Nanobody variants against a Micromonospora flavin reductase

A glycine lay exposed on a helix of our target, a flavin reductase from Micromonospora. Having no side chain, it left the helix backbone open to an approaching nanobody. Every structure and every verdict on binding here came from computation, and none from experiment.

The target sequence: MPRPHPGSTHVYSRPAWRCRTCGAPWPCQPAKLRLLGEYKKDRLALSMYLGTLLDVAVSEVPADSGENLLERFVSWARPPRRPRY

The starting nanobody: QVQLVESGGGLVQPGGSLRLSCAASGFTISTHSMTWVRQAPGKGPEWIAVIFPNGGTERTDSTKGRFTISRDNAKNTLYLQMTSLKPEDTALYYCAKYTPTEDGELKEYRGPGTQVTVSS

Predicted structure:
């Protein structure tokens, strides 16, 4: 199961999707650093986990059309040097 | 209620191809991240690929680009196109989606799977 360790800090809240530790919109920078560290050897597992959060966030974050939730939740974790074949 | 039913598995010779299907009901696949997972006997599950709501995909490096996830939103069906099959691809293949619980756990919704056996 591709999930982070239980009991971590900087975990999201629902339905607000704000960090339970610092109050910033989740994922906050400390949460991103933690997740990159926990999944450093398994990029697909991190992407899948973030996708499951995106699926829920789409129905809970207000549906007004300003925010790119894919970018907020998932794209920040993708390697920046991923050439198209 | 969420239901996923896989099909398209079978016995195939090395080098062969298969397309697996996952028929979904009880939810709309185009609004969820969908995954393919395989499990070989005596091994833990291995996540193969994910397709996000916008249609973007990610896949495991372990299959070296031989497997492609896709979907047909009109049929509410997920696919895995498998090519250049090898004996090490022998496994039960299932599609899944996950929903986080309030305590940070993941609830898995999966089908019963379809067996792929690659053998001469």

Numbering ran sequentially along each chain, without an antibody scheme. That glycine was target Gly51, flanked on its helix by Met48 and Asp55. The binder met this stretch with its framework and its three loops, CDR1 to CDR3. Each trial altered the best binder so far, which we called the template.

Trial 1 was p.Tyr98Phe + p.Glu102Asp + p.Glu108Ile, and this variant was predicted to bind far more loosely. In CDR3, Tyr98 had rested against target Met1, Met48 and Thr52, while the two glutamates made little or no contact. The variant could not be placed reliably, so we could not tell whether the missing hydroxyl or another change was responsible.

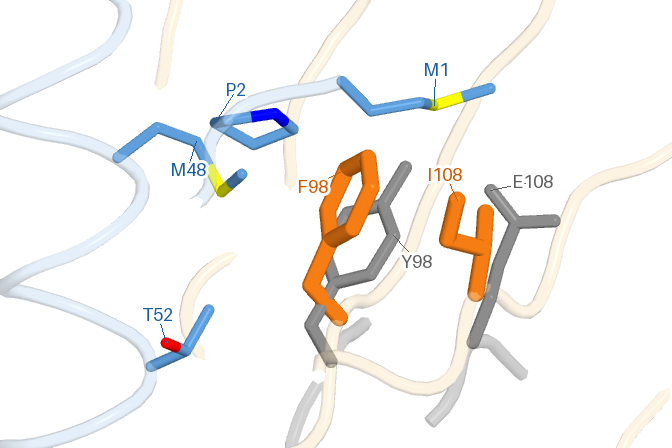
Changes p.Tyr98Phe + p.Glu108Ile near target Met1, Met48 and Thr52, with old side chains gray, new ones orange and target residues blue. These views use one predicted model apiece and draw its polar contacts as dashes; the text follows the consensus of the predictions, so the two can differ.

In trial 2, the modelled interaction of p.Thr31Asn + p.Ser33Thr + p.Thr99Ile gained strength, and this variant became the template. In CDR1, Thr33 kept the serine's hydrogen bonds to target Asp55 and the Gly51 backbone, while adding a methyl group. Binder positions 31 and 99 stayed peripheral. Threonine's branching may have steadied the hydroxyl, but no change was tested alone.

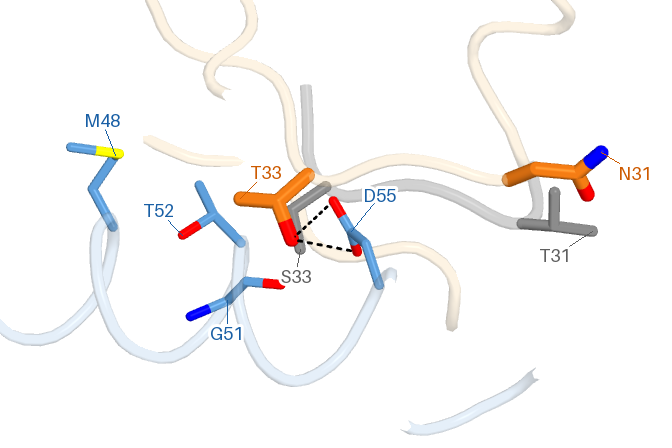
Changes p.Thr31Asn + p.Ser33Thr beside target Gly51 and Asp55.

With p.Gly104Glu, in trial 3, the predicted hold on the target tightened. This CDR3 glycine had only grazed target Pro4. Glutamate lay against target Pro4 and Val11 and formed a salt bridge with Arg34, so both reach and negative charge probably helped. The change was carried forward.

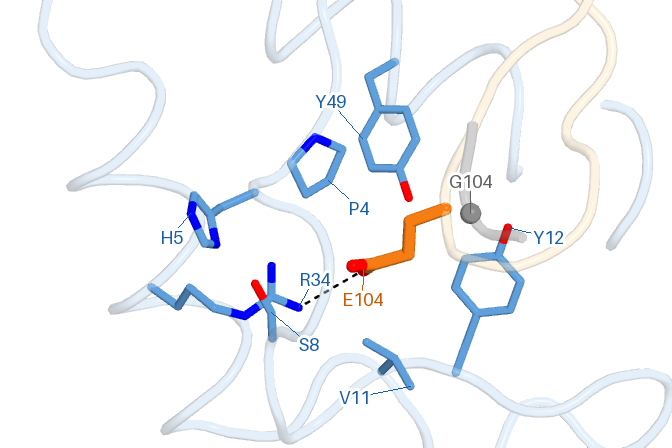
Change p.Gly104Glu among target Pro4, Val11 and Arg34.

Trial 4, p.Thr33Met + p.Pro100Leu + p.Glu104Asp, left computed affinity diminished against the template. Binder Met33 touched target Met48 and Gly51 but gave up the threonine's hydrogen bonds. In CDR3, Pro100 had covered target Thr52, Leu53 and Val56, whereas Leu100 and Asp104 both met target Tyr12. The salt bridge to target Arg34 also went, leaving several possible causes.

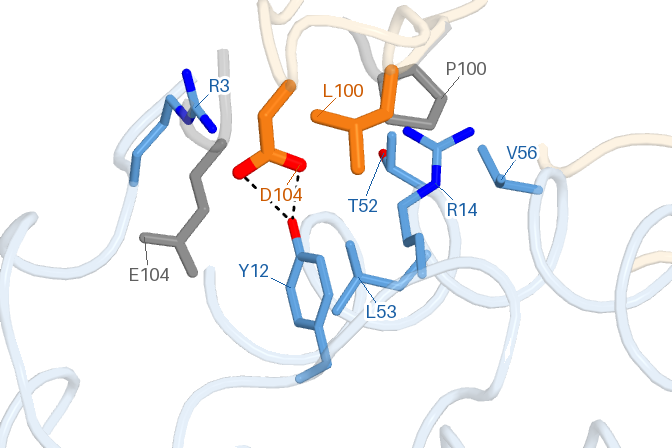
Changes p.Pro100Leu + p.Glu104Asp near target Arg3, Tyr12 and Val56, with the old binder laid onto the new pose.

Once p.Thr35Lys + p.Glu58Met + p.Glu104Arg + p.Leu106Phe was introduced in trial 5, the binder was expected to bind far more loosely. No dependable pose emerged. Binder Thr35 and Leu106 had bordered target Met48, and the glutamates had paired with target Arg78 and Arg34. Removing two acids and adding two bases plausibly suited this arginine-rich surface poorly.

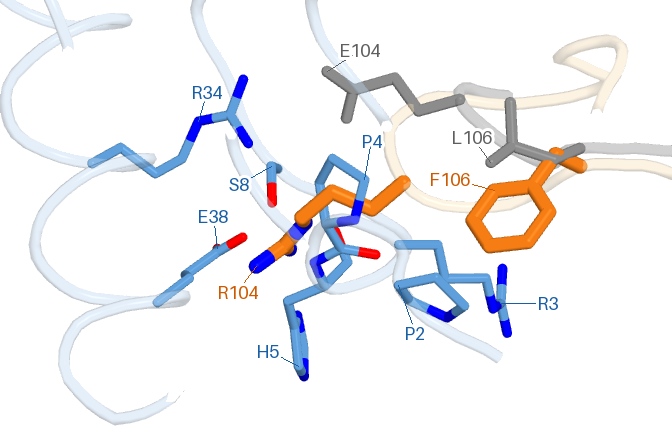
Changes p.Glu104Arg + p.Leu106Phe, laid onto the earlier pose, near target Arg3, Pro4 and Arg34.

Trial 6 was p.Thr33Met alone, and the predicted interaction lost a great deal of strength. Methionine kept the main-chain hydrogen bond to target Asp55 but had no hydroxyl for the side-chain bonds to Asp55 and the Gly51 backbone. Binder Phe52 also came off that glycine. The spot appeared to need a small, polar side chain.

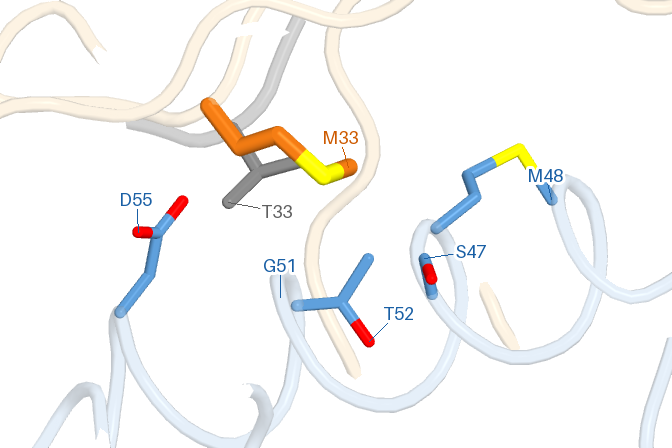
Change p.Thr33Met beside target Met48, Gly51 and Asp55.

With p.Phe52Tyr + p.Glu58Leu + p.Ile99Gln + p.Glu104Met, in trial 7, the modelled hold loosened sharply. In CDR2, Tyr52 added a hydrogen bond to the backbone of target Ser47, while binder position 99 remained marginal. Binder Leu58 and Met104 still touched the target, but could not form salt bridges to its Arg78 and Arg34. Those losses may have outweighed the new bond.

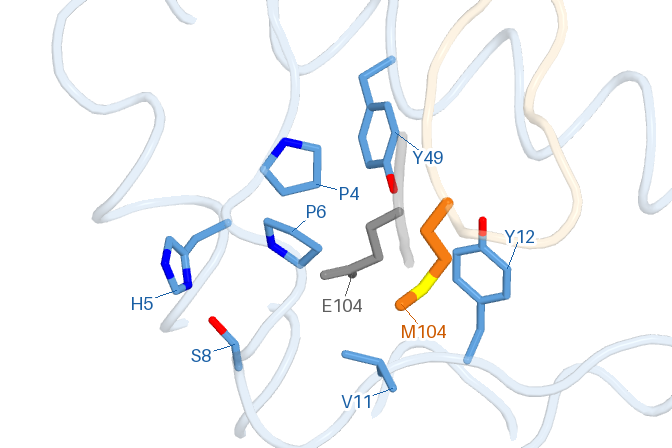
Change p.Glu104Met near target Pro4, Val11 and Tyr12.

For trial 8, p.Val50Tyr + p.Pro53Asn + p.Ile99Arg + p.Leu106Gly, predicted affinity was greatly diminished. Binder Val50 had nestled against target Leu44 and Met48, and binder Leu106 against target Met48 and Tyr49; the other two positions hardly touched. Crowding at 50 and a gap at 106 were possible explanations, but there was no trustworthy pose to check them against.

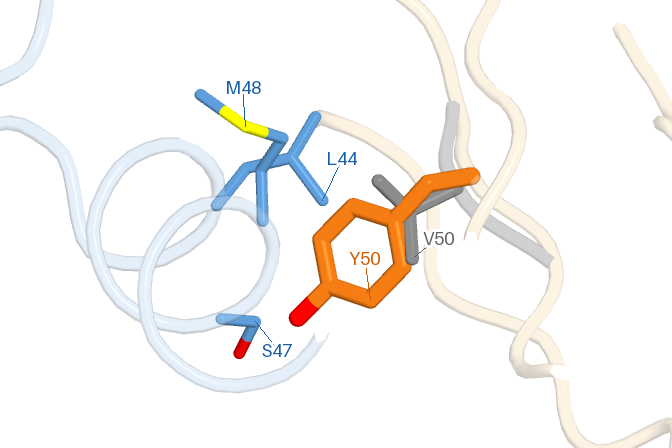
Change p.Val50Tyr, laid onto the earlier pose, beside target Leu44, Ser47 and Met48.

Carrying p.Phe52His in trial 9, the binder was predicted to bind much more loosely. The phenyl ring had spanned target Ser47, Gly51 and Val74. The smaller, more polar histidine kept Val74 and hydrogen-bonded to Ser47, but left Gly51, and binder Thr33 lost hydrogen bonds to target Gly51 and Asp55. This suggested that binder positions 33 and 52 supported each other.

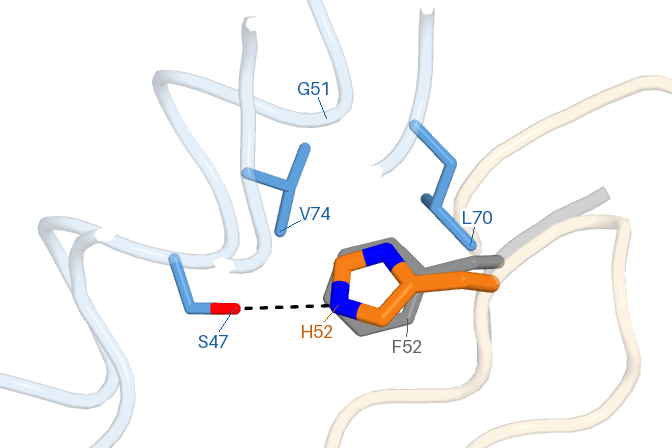
Change p.Phe52His among target Ser47, Gly51, Leu70 and Val74.

In trial 10, the computed interaction of p.Tyr98Lys weakened greatly against the template. Lysine still reached target Met48 but lost Thr52, and the binder's Trp47 and Glu105 let go of target Pro2 and Arg3, respectively. A flexible, charged chain seemed a poor substitute for a broad ring here.

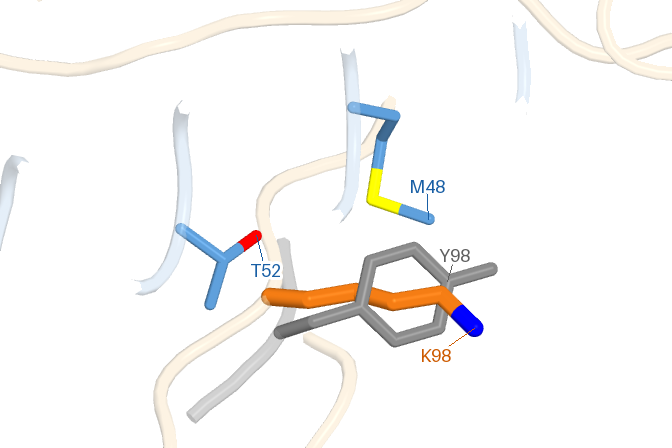
Change p.Tyr98Lys beside target Met48 and Thr52.

With p.Thr33Glu + p.Thr35Tyr + p.Arg59Phe, in trial 11, the predicted hold loosened severely. The variant had no convincing placement. Binder Glu33 would have brought like charge toward target Asp55, and binder Tyr35 might have crowded target Met48. Binder Arg59 had merely brushed target Leu44.

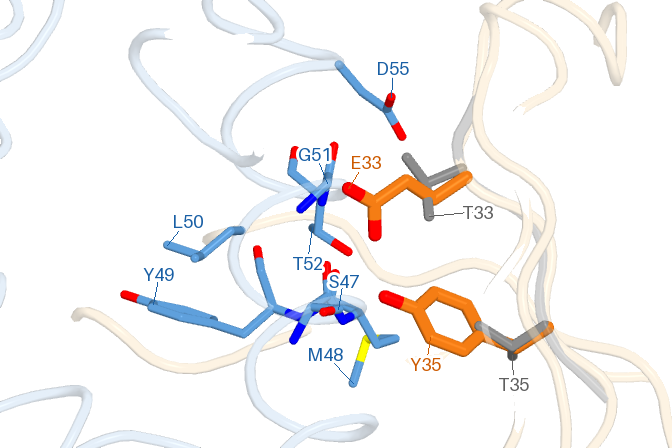
Changes p.Thr33Glu + p.Thr35Tyr, laid onto the earlier pose, near target Met48, Gly51 and Asp55.

Trial 12, p.Thr33Ser + p.Pro100Leu + p.Glu108Phe, gave an expected affinity far below the template's, again without a reliable pose. Binder Ser33 and Leu100 had each been accommodated before, which cast some suspicion on Phe108. Yet the glutamate it replaced had no lasting target contact, so the contacts did not explain this result.

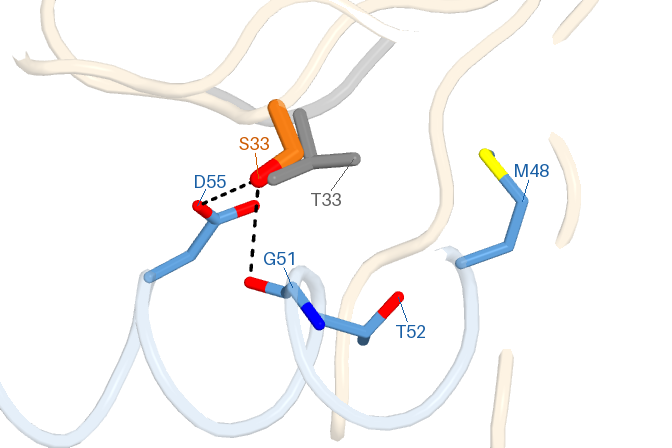
Change p.Thr33Ser beside target Gly51 and Asp55.

Once p.Pro53Ser + p.Pro100Leu + p.Glu104Asp was made in trial 13, the binder was predicted to bind about as before, and the template stayed. Binder Leu100 lay against target Tyr12, Leu53 and Val56, while binder Ser53 scarcely touched. The shorter acid at 104 traded target Arg34 for Arg14 and hydrogen-bonded to Tyr12. Gains and losses apparently balanced.

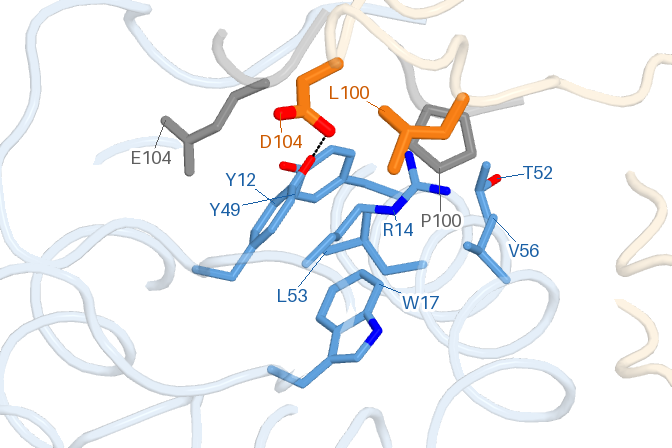
Changes p.Pro100Leu + p.Glu104Asp among target Tyr12, Arg14, Leu53 and Val56.

In trial 14, the modelled interaction of p.Gly56Tyr + p.Ile99Thr + p.Pro100Leu + p.Glu104Asp gained strength, and all four changes entered the template. In CDR2, Tyr56 leaned on target Arg78, where glycine had offered no steady contact. Binder Asp104 formed salt bridges with target Arg3 and Arg14 and a hydrogen bond with Tyr12, although binder Glu105 lost its own bridge to that Arg3. Binder Leu100 covered target Leu53 and Val56, and binder Thr99 stayed at the margin. Since trial 13 shared the changes at 100 and 104, the new tyrosine was a plausible contributor, though never isolated.

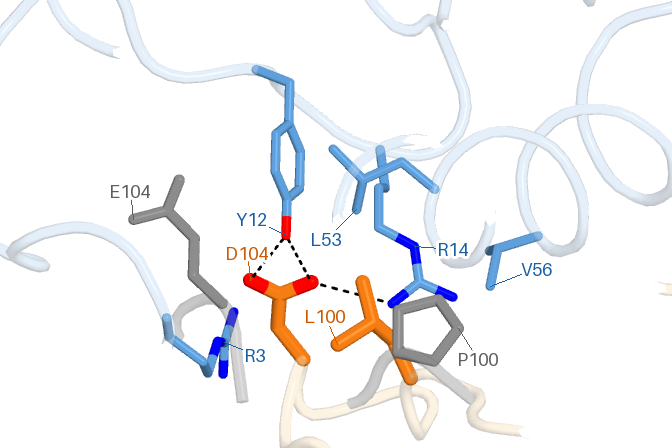
Changes p.Pro100Leu + p.Glu104Asp near target Arg3, Tyr12, Arg14 and Leu53, with the old binder laid onto the new pose.

With p.Phe52Met + p.Arg59Ser + p.Tyr98Phe, in trial 15, the computed hold loosened. Binder Met52 kept target Ser47 and Val74 but lost Gly51. Binder Phe98 retained the tyrosine's contacts and added target Met48, while binder position 59 remained peripheral. Uncovering the glycine was a likely cause, echoing trial 9, but the changes came together.

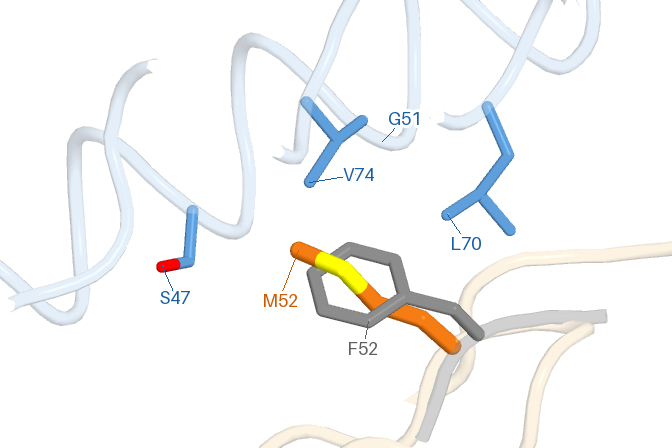
Change p.Phe52Met among target Ser47, Gly51 and Val74.

For trial 16, p.Thr99Met, predicted affinity fell below the template's. Threonine had skimmed target Thr52 and Val56, and methionine skimmed only Thr52. Such faint contacts offered no clear explanation.

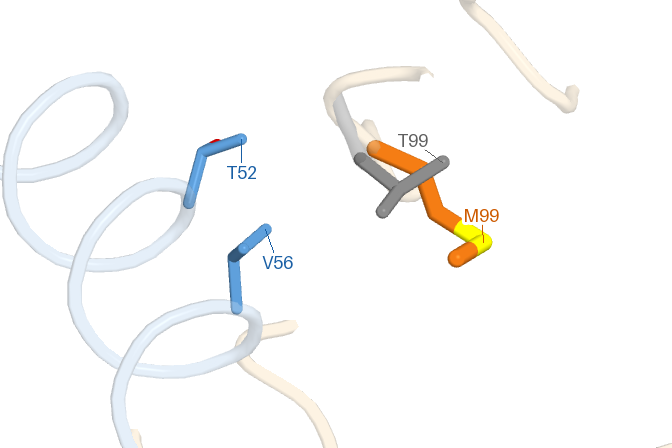
Change p.Thr99Met near target Thr52 and Val56.

Given p.Phe52Asn + p.Asn54Gly + p.Leu100Phe + p.Asp104Asn in trial 17, the binder was expected to bind far more loosely. The changes removed the ring over target Gly51, the side chain touching target Leu70 and the charge facing target Arg3 and Arg14, while enlarging binder residue 100. With no credible pose, their effects could not be separated.

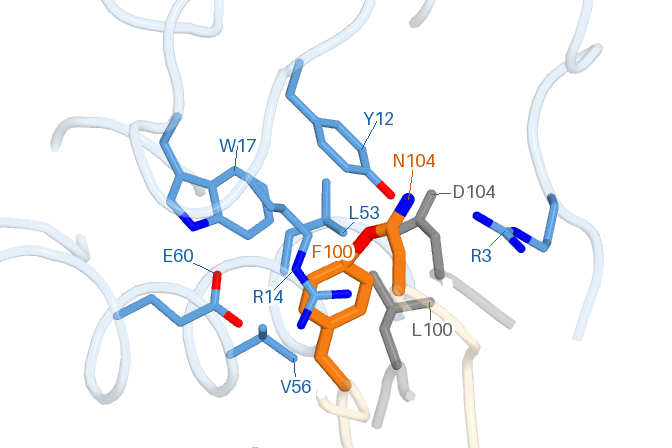
Changes p.Leu100Phe + p.Asp104Asn, laid onto the earlier pose, near target Arg3, Tyr12, Arg14 and Leu53.

The best design overall was that of trial 14, predicted to bind far better than the start. It differed from the start by p.Thr31Asn + p.Ser33Thr + p.Gly56Tyr + p.Pro100Leu + p.Gly104Asp.

Its sequence: QVQLVESGGGLVQPGGSLRLSCAASGFTISNHTMTWVRQAPGKGPEWIAVIFPNGYTERTDSTKGRFTISRDNAKNTLYLQMTSLKPEDTALYYCAKYTLTEDDELKEYRGPGTQVTVSS

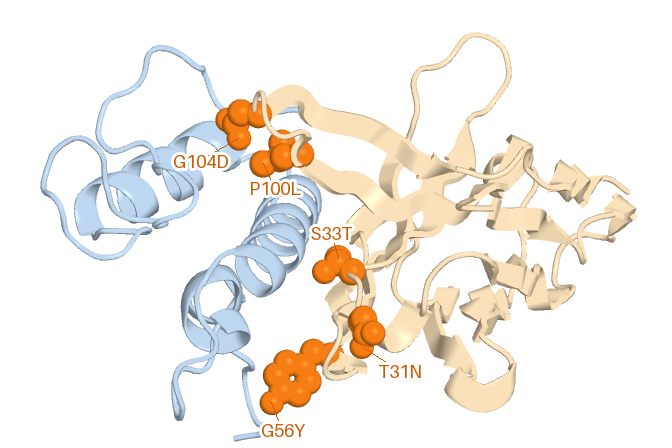
The final complex, with the target pale blue, the binder pale orange and side chains that differ from the start as orange spheres.

So what did this target want? At the centre, the predictions favored a small hydroxyl-bearing residue at binder position 33, bonded to target Gly51 and Asp55, with phenylalanine at binder position 52 covering the same glycine. Around target Met48 and Thr52, they favored keeping the binder's compact Thr35 and Val50 and its aromatic Tyr98, alongside Trp47, which was never varied. At the edges, they favored acids at binder positions 58 and 104 facing target arginines. Proline or leucine at binder position 100 suited target Leu53 and Val56, and a binder tyrosine at 56 possibly helped against target Arg78.

Single changes argued against methionine at binder position 33 or 99, histidine at 52 and lysine at 98. Less certainly, because the changes came in groups, the predictions also favored avoiding bulk at 35 and 50 and the loss of either acid.